A histidine stood out at this site, wedged between a proline and a cysteine in one of the target's cysteine-bearing loops. The target was a zinc ribbon domain-containing protein from Chloroflexota, and the binder was an antibody Fv.

Target: MMHIRCQRCGWSFTLSQEAVAAALEEVEAQKARHYSLECPHCRKVIKVPVQELRRHRPLSPQPESPPETQDSQE

Starting binder: VH: QVQLPESGPRLVKPSETLSLTCSVSGETDPNEPRSWTWIRQHPGKGLEWIGNIYRTGVTDYSPSLKTRLTISIDTSKNQFYLRLNSATAADTAVYYCARRTPVKNPRVDNFAGFDVWGQGTTVTVSS VL: DIVMTQSPLSLPVTPGEPASISCRSSQSLRASLGFIELDWYLQKPGQSPQLLIYLASNRFSGVPDRFSGSGSGTYFTLKISRVEAEDVGVYYCMQSRQSTFTFGQGTKVEIK

Structure prediction before any mutation:
């Protein structure tokens, strides 16, 4: 889960692991440095750095027998 | 339970300032951000959104009213205010204070619409 | 500004029959994260408005399940599966997709 605070209205909210994974997939497909989302309360655009999304990426079992660990950076 | 009574003068003369107070009472979670809203309804007409104020003091105003409009907050009194300058007969309406509430969602928490409304106060702008 | 247009503006109904109200927006109401920022309200005669549906399809607490909301993008529908006499009043859609909100004109539902 990823915690976000809107600096305009003060609303704090969390992105689920599914939402983080979906956001990361979208931003990486676009090769963007930030994922843009709107505060659910006041509509301010919040730019989330891709590295913050990667830090909160859900850990899932890999099907490969000897996978490289997730501590390898891209 | 949360209540939002509106109060203020019922008769306002043209060119004067329309001023209303929304008093917040009932259960308030001090750790949750809140936003408060003014909405009006002209006689025999529909609802018109006026503006929001957030706990940070930031406001959003209807574009048609924003040049005459001020919404403010006094957190020590749990009160929110509407000031509408240069009133005309077109400002005659029932005025409501309303609240939006957060709702849980599996992906990300969001906000419901206006879940609590005041009873409304009628303001007449007339000589 | 997002313009919200309701249809019909007047809807005479017979109790026990279904009813449907539509709302069209001048722009998409889909926000980032996939939420559809549309509410439905009912104002019964002599009362303050009350929330029925939020985020296009979610019934607010205490709202009977005969009310349902649906829609996507720019076209939205509120349905009452079996109208009851207590359902009379004016129904409004409202967008919260932008920081400035707008209501539809209202649909007056009354018994024929």
């Amino acid at each position: 889960m990823m915690h976000i605070r809107c600096q305009r209205c003060g609303w704090s909210f969390t992105l689920s692991q599914e939402a983080v994974a979906a956001a990361l997939e979208e931003v990486e497909a676009q090769k963007a440095r930030h994922y843009s989302l709107e505060c659910p309360h006041c509509r301010k655009v919040i730019k989330v750095p891709v590295q913050e999304l990667r830090r909160h990426r859900p850990l899932s079992p890999q099907p490969e027998s000897p996978p490289e660990t997730q501590d390898s950076q891209e | 339970q949360v209540q939002l009574p509106e109060s203020g003068p019922r008769l306002v003369k043209p060119s004067e300032t329309l001023s209303l107070t929304c008093s917040v009472s009932g259960e308030t979670d001090p750790n949750e951000p809140r936003s408060w809203t003014w909405i009006r309804q002209h006689p025999g007409k529909g609802l018109e959104w006026i503006g929001n104020i957030y706990r940070t003091g930031v406001t959003d105003y209807s574009p048609s009213l924003k040049t005459r409009l001020t919404i403010s907050i006094d957190t020590s009194k749990n009160q929110f205010y509407l000031r509408l300058n240069s009133a005309t007969a077109a400002d005659t309406a029932v005025y409501y204070c309303a609240r939006r509430t957060p709702v849980k969602n599996p992906r990300v928490d969001n906000f419901a619409g206006f879940d609590v409304w005041g009873q409304g106060t009628t303001v007449t702008v007339s000589s | 500004d997002i313009v919200m247009t309701q249809s019909p503006l007047s809807l005479p109904v017979t109790p026990g029959e279904p009813a449907s109200i539509s709302c069209r927006s001048s722009q998409s109401l889909r926000a980032s994260l996939g939420f559809i920022e549309l509410d439905w309200y009912l104002q019964k005669p002599g009362q303050s408005p009350q929330l029925l549906i939020y985020l296009a399809s979610n019934r607010f607490s205490g709202v009977p399940d005969r009310f349902s909301g649906s829609g996507s993008g720019t076209y939205f529908t509120l349905k009452i599966s079996r109208v009851e006499a207590e359902d009379v009043g004016v129904y409004y859609c409202m967008q919260s997709r932008q920081s400035t909100f707008t209501f539809g004109q209202g649909t007056k539902v009354e018994i024929k």

All structures and outcomes here were computed predictions, with no experimental check. Binder residues are marked HC (heavy chain) or LC (light chain), and unmarked residues belong to the target. Numbering runs sequentially along each chain. Each variant was compared with the parent sequence, the best design up to that point.

## Variant 1: CDR-L1 and L3

LC L33M with LC S99Y seemed to hurt predicted binding badly. LC Leu33 had grazed Leu15 and Tyr35, and LC Ser99 had rested against Arg43. The variant could not be placed reliably, so its contacts offered no explanation.

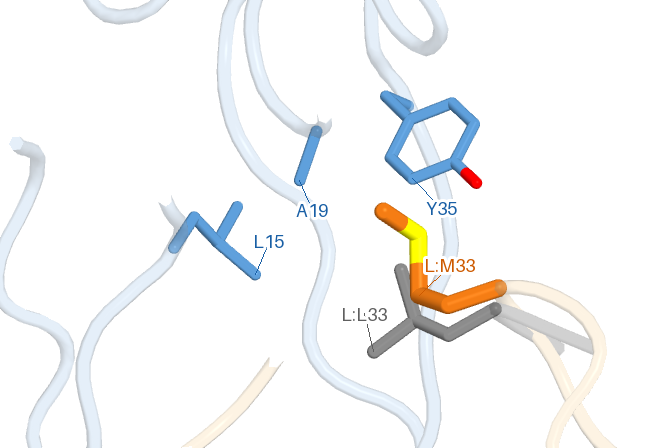
LC L33M near Leu15, Ala19 and Tyr35, with the old side chain gray, the new one orange and target residues blue. Each close-up shows one of several predicted models, with close polar atoms joined by dashes; the text goes by what most predictions agree on, which may be fewer bonds.

## Variant 2: CDR-H2 and H3

Modeling suggested that, upon HC Y54Q, P102L and R107T, the binder lost much affinity. HC Tyr54 had covered Cys9, His41 and Cys42, HC Pro102 had met Trp11, and HC Arg107 had bonded to Ser16 through its backbone. No trustworthy complex emerged, and blame could not be divided.

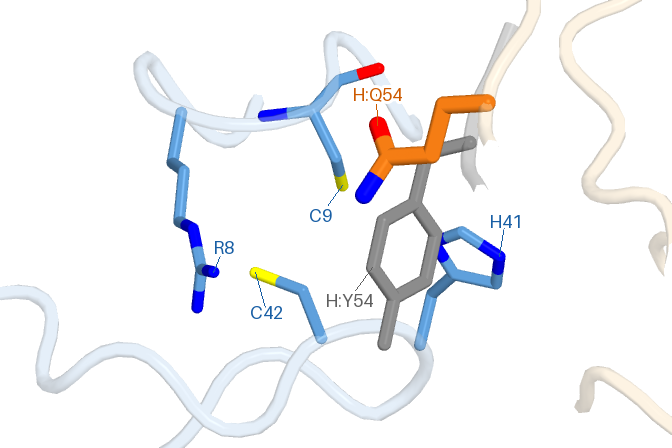
HC Y54Q with Arg8, Cys9, His41 and Cys42.

## Variant 3: CDR-H2

With HC Y54D and V58Y, predicted affinity fell far below the parent sequence. The binding mode became uncertain. Aspartate plausibly made a poor substitute for a ring against the cysteines, though tyrosine could also have crowded Arg8, where HC Val58 had packed.

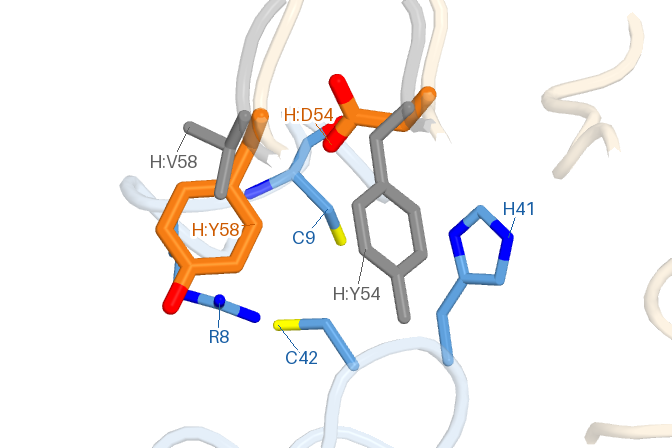
HC Y54D and V58Y laid onto the earlier pose, with Arg8, Cys9, His41 and Cys42.

## Variant 4: CDR-H2 and H3

The binder bearing HC T56Y, T59Y and R100L was predicted to underperform the parent sequence severely. Both threonines had hydrogen-bonded to Arg8, and HC Arg100 to the His41 backbone. Leucine's side chain cannot make such a bond, but without a dependable pose the cause stayed open.

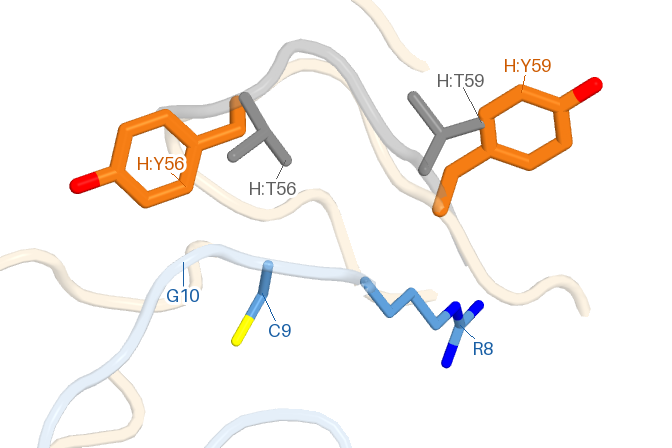
HC T56Y and T59Y near Arg8, Cys9 and Gly10.

## Variant 5: CDR-H2

HC R55E with T56D seemed to hurt predicted binding. HC Arg55 had sat near the like-charged Arg5, yet glutamate formed no salt bridge there and only brushed Cys9. HC Asp56 lost threonine's bond to the Arg8 backbone and its packing on Cys9, while CDR-H3 lost contacts with Trp11, Leu15 and Pro40. Added negative charge apparently did not make up for close fit.

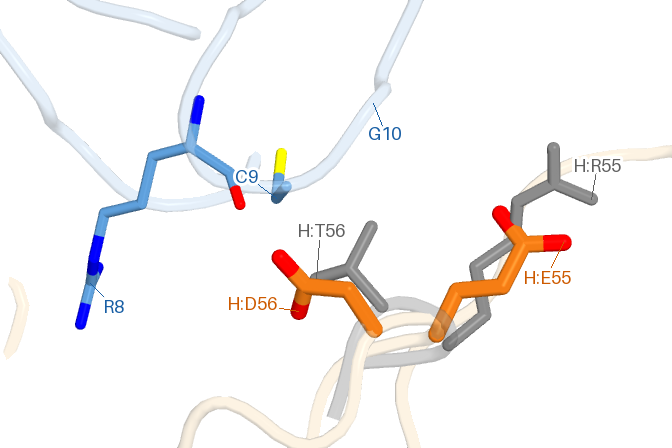
HC T56D and R55E near Arg8, Cys9 and Gly10.

## Variant 6: CDR-H1, H3 and L3

Modeling suggested that HC R34Y, HC R100F and LC F101P lowered affinity. HC Phe100 lay against His41 but gave up arginine's hydrogen bond. HC position 34 still only skimmed His41, and LC position 101 remained out of steady contact. The binder shifted, and HC Val108 left Phe13 and Leu15.

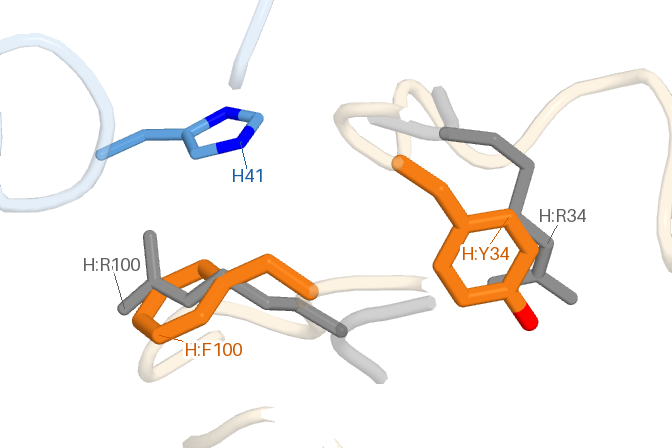
HC R100F and R34Y beside His41, with the old binder laid onto the new pose.

## Variant 7: CDR-H3

With HC V108I and A112F, predicted affinity improved over the parent sequence, and both mutations were carried forward. HC Val108 had packed against Phe13 and Leu15, while HC Ala112 had made no stable contact. Neither replacement held a steady contact in this model, leaving the gain unexplained. Later models placed HC Ile108 against Phe13, Leu15, Leu37 and Pro40, a hydrophobic patch suited to it.

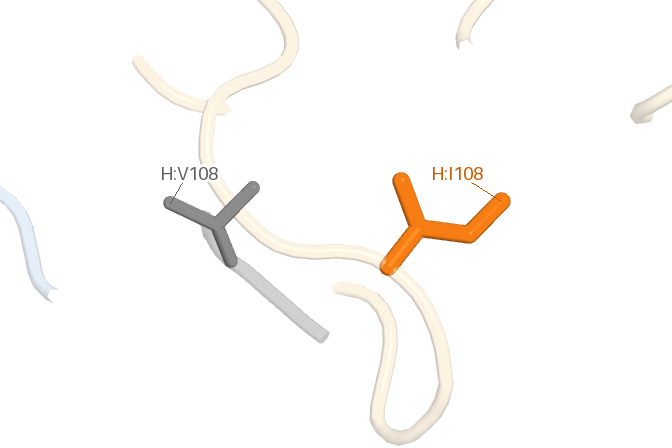
HC V108I, with the old binder laid onto the new pose and no target residue close enough to draw.

## Variant 8: CDR-H3 and L3

The binder bearing HC P102V and LC Q98E underperformed the parent sequence in the prediction. Valine met Trp11 as proline had, and glutamate remained as marginal to Arg43 as glutamine. The contacts did not explain the decline, though proline may have helped shape the loop.

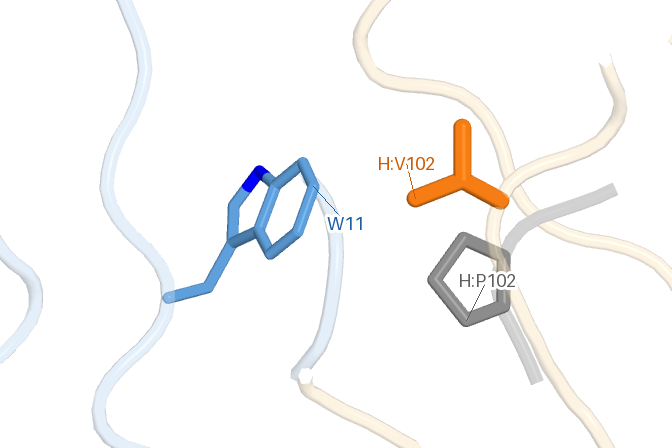
HC P102V beside Trp11.

## Variant 9: CDR-H2 and H3

HC D60Y with P102I seemed to hurt predicted binding greatly. HC Asp60 had formed a salt bridge with Arg8, which neutral tyrosine cannot reproduce, and the proline facing Trp11 was again removed. No credible placement was found, and either mutation could have been responsible.

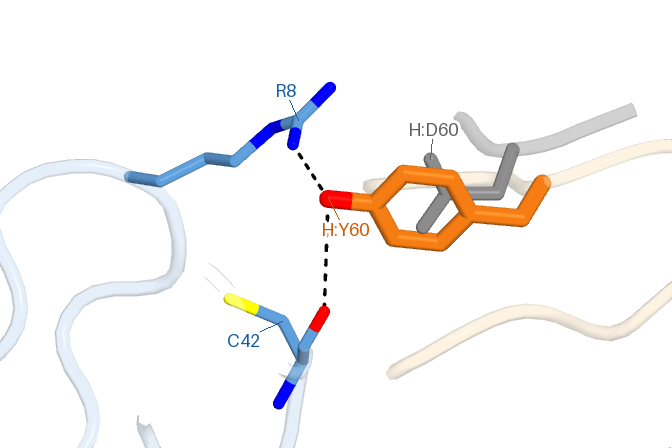
HC D60Y near Arg8 and Cys42.

## Variant 10: CDR-H2, L1 and L3

Modeling suggested that, upon HC R55Y, LC E37S and LC R97S, the binder gained affinity, and this became the parent sequence. HC Tyr55 settled on Gly10, where arginine had held no steady contact; glycine leaves room for a flat ring. LC Ser37 surrendered the salt bridge to Arg43. LC Ser97 lost the bridge to Glu38, but removed a positive charge near Arg43 and bonded to that residue through its backbone.

Elsewhere, HC Tyr54 gained a bond to the His41 backbone, HC Pro106 bonded to Ser16, and LC Ser32 met Tyr35. Together, these changes apparently outweighed the lost charge pairs.

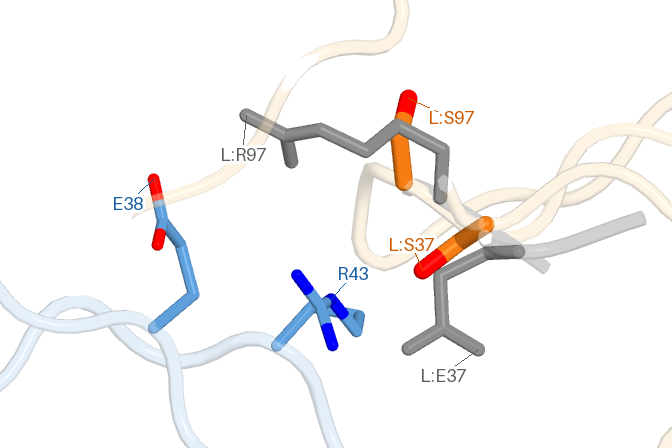
LC R97S and E37S near Glu38 and Arg43.

## Variant 11: CDR-H1, H2 and H3

With HC N31P, Y54W and I108V, predicted affinity dropped sharply from the parent sequence. Tryptophan still covered Cys9, His41 and Cys42 but lacked tyrosine's bond to the His41 backbone. The shorter HC Val108 lost the hydrophobic patch, and backbone bonds to Arg8 and Ser16 disappeared. HC position 31 made no stable contact either way.

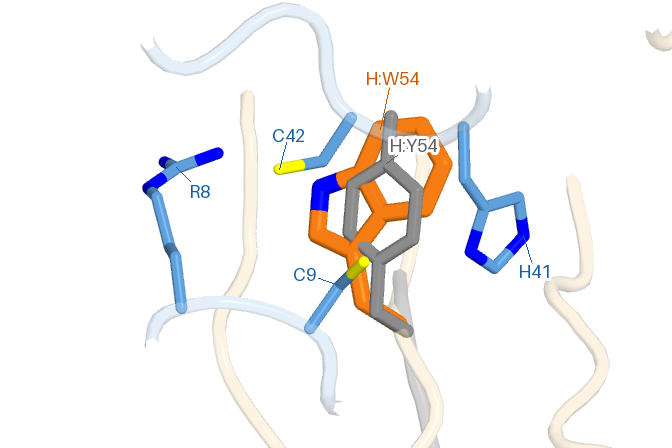
HC Y54W with Arg8, Cys9, His41 and Cys42.

## Variant 12: CDR-H3 and L1

The binder bearing HC R107H and LC L33I was predicted to underperform the parent sequence. HC His107 lost the backbone pairing with Ser16. LC Ile33 packed against Leu15 and Leu37 but dropped leucine's backbone bond to Tyr35, although LC Ser32 picked one up. Both side chains may have altered how their loops lay.

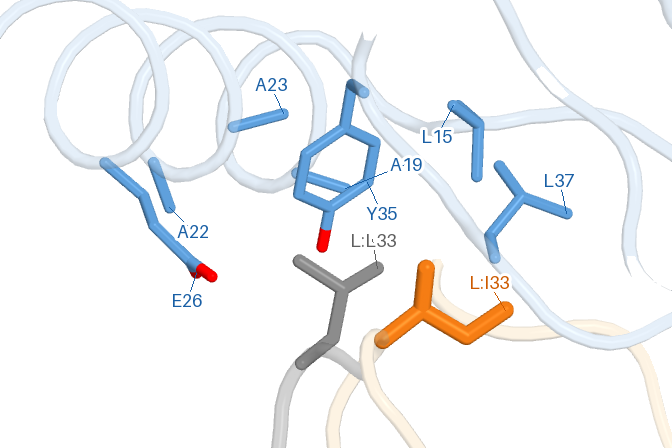
LC L33I near Leu15, Ala19, Tyr35 and Leu37.

## Variant 13: CDR-H1 and L1

HC R34N with LC L33K seemed very damaging to predicted binding. HC position 34 stayed peripheral to His41. LC Lys33 lost the Tyr35 bond and found no lasting contact, perhaps because charge suited this nonpolar surface poorly. HC Phe112 reached Trp11 and Pro40, but CDR-H3 released Ser16 and Phe13.

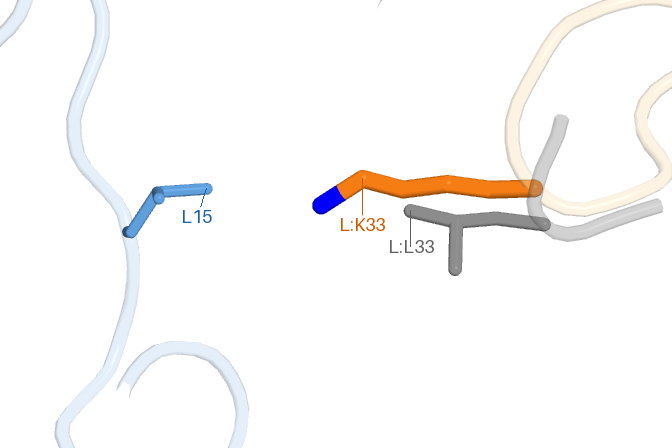
LC L33K near Leu15, with the old binder laid onto the new pose.

## Variant 14: CDR-H2 and L1

Modeling suggested that HC Y55L, HC T59Y and LC A31P cost affinity. HC Leu55 lost the ring's contact with Gly10, whereas HC Tyr59 kept the backbone bond to Arg8. LC Pro31 stayed at the margin, but neighboring LC Ser32 left Tyr35 and Leu37, and the Ser16 pairing broke.

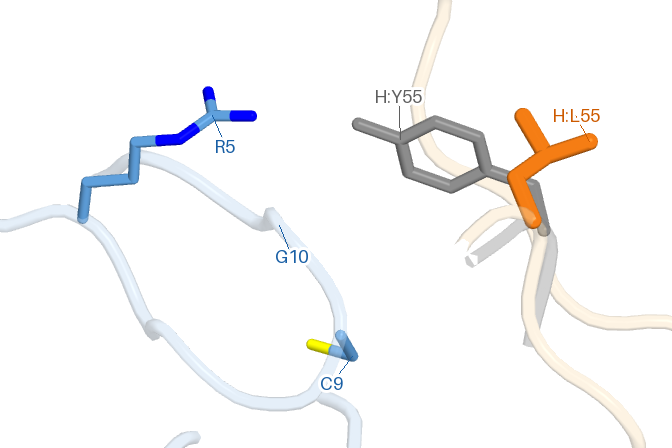
HC Y55L near Arg5, Cys9 and Gly10.

## Variant 15: CDR-H2 and L1

With HC Y55F and LC L33G, predicted affinity diminished greatly versus the parent sequence. Phenylalanine did not hold Gly10, and glycine lost the Tyr35 bond. The binder shifted, shedding bonds to Ser16 and the His41 backbone. Either the missing hydroxyl or a more flexible CDR-L1 could have contributed.

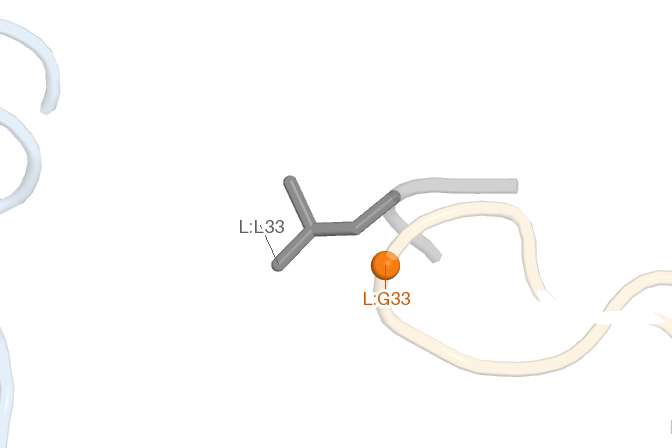
LC L33G, with the old binder laid onto the new pose and no target residue close enough to draw.

## Variant 16: CDR-H3 and L1

The binder bearing HC F111V and LC S37Y was predicted to outperform the parent sequence, and replaced it. LC Tyr37 packed against Arg43, which serine had only grazed; aromatic rings pair well with arginine's flat, charged end. HC Val111 gave up phenylalanine's contacts with Trp11, Pro40 and His41, but HC Phe112 occupied that surface in this design. HC Asp109 also reached Phe13, and HC Arg100 packed against His41. Neither mutation could be credited alone.

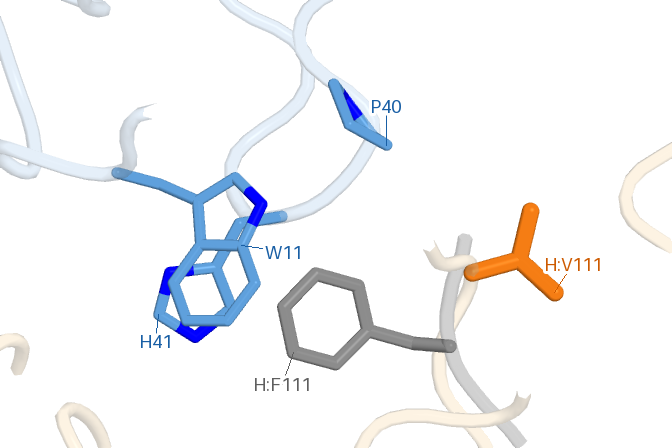
HC F111V near Trp11, Pro40 and His41.

## Variant 17: CDR-H3 and L3

HC R107L with LC S97K seemed to do essentially nothing to predicted affinity, and the parent sequence was kept. Leucine preserved the backbone pairing with Ser16 and added packing against Glu18 and Ala19. Lysine, like serine, only brushed Arg43.

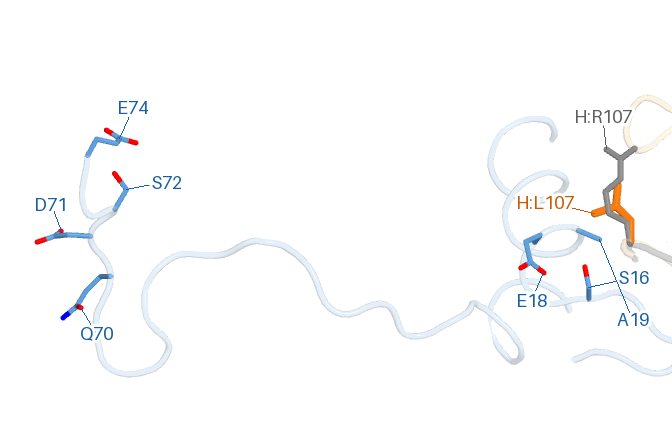
HC R107L near Ser16, Glu18 and Ala19.

## The resulting design

Variant 16 was the best overall, with a confidently modeled interface and far better predicted binding than the start. It carried HC R55Y, V108I, F111V and A112F, plus LC E37Y and R97S.

Final binder: VH: QVQLPESGPRLVKPSETLSLTCSVSGETDPNEPRSWTWIRQHPGKGLEWIGNIYYTGVTDYSPSLKTRLTISIDTSKNQFYLRLNSATAADTAVYYCARRTPVKNPRIDNVFGFDVWGQGTTVTVSS VL: DIVMTQSPLSLPVTPGEPASISCRSSQSLRASLGFIYLDWYLQKPGQSPQLLIYLASNRFSGVPDRFSGSGSGTYFTLKISRVEAEDVGVYYCMQSSQSTFTFGQGTKVEIK

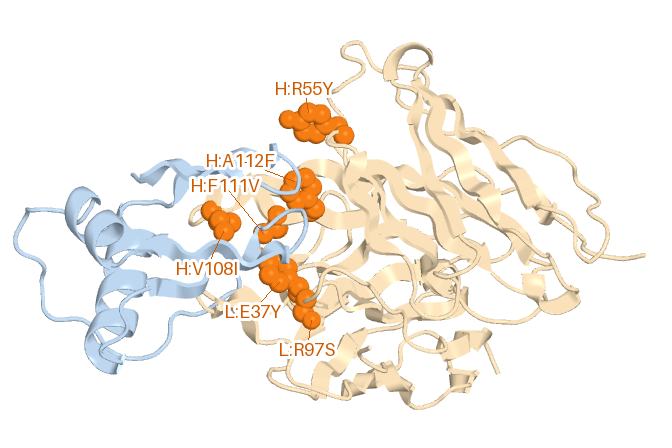
The final complex, with the target pale blue, the binder pale orange and side chains differing from the start as orange spheres.

## What the predictions favored

Since mutations always came in groups, these preferences were inferences. Around Cys9, Gly10 and His41, the predictions favored tyrosines at HC positions 54 and 55 and hydrogen bonding from HC Ser35 and Arg100. Arg8 was best served by HC Thr56, Val58 and Asp60, with a backbone bond from HC position 59.

The hydrophobic face favored HC Ile108 against Phe13 and Leu15, a phenylalanine over Trp11 and Pro40, and LC Leu33 against Ala19, Tyr35 and Leu37. Ser16 needed a backbone partner at HC position 107, which arginine or leucine provided. Arg43 accepted a ring at LC position 37 and hydrogen bonds from LC Ser96, without requiring a salt bridge.

The predictions argued against adding acids at HC positions 54 to 56, disturbing the Ser16 pairing, or replacing HC Tyr54, HC Arg100, HC Pro102 or LC Leu33, since every variant that did so fared worse.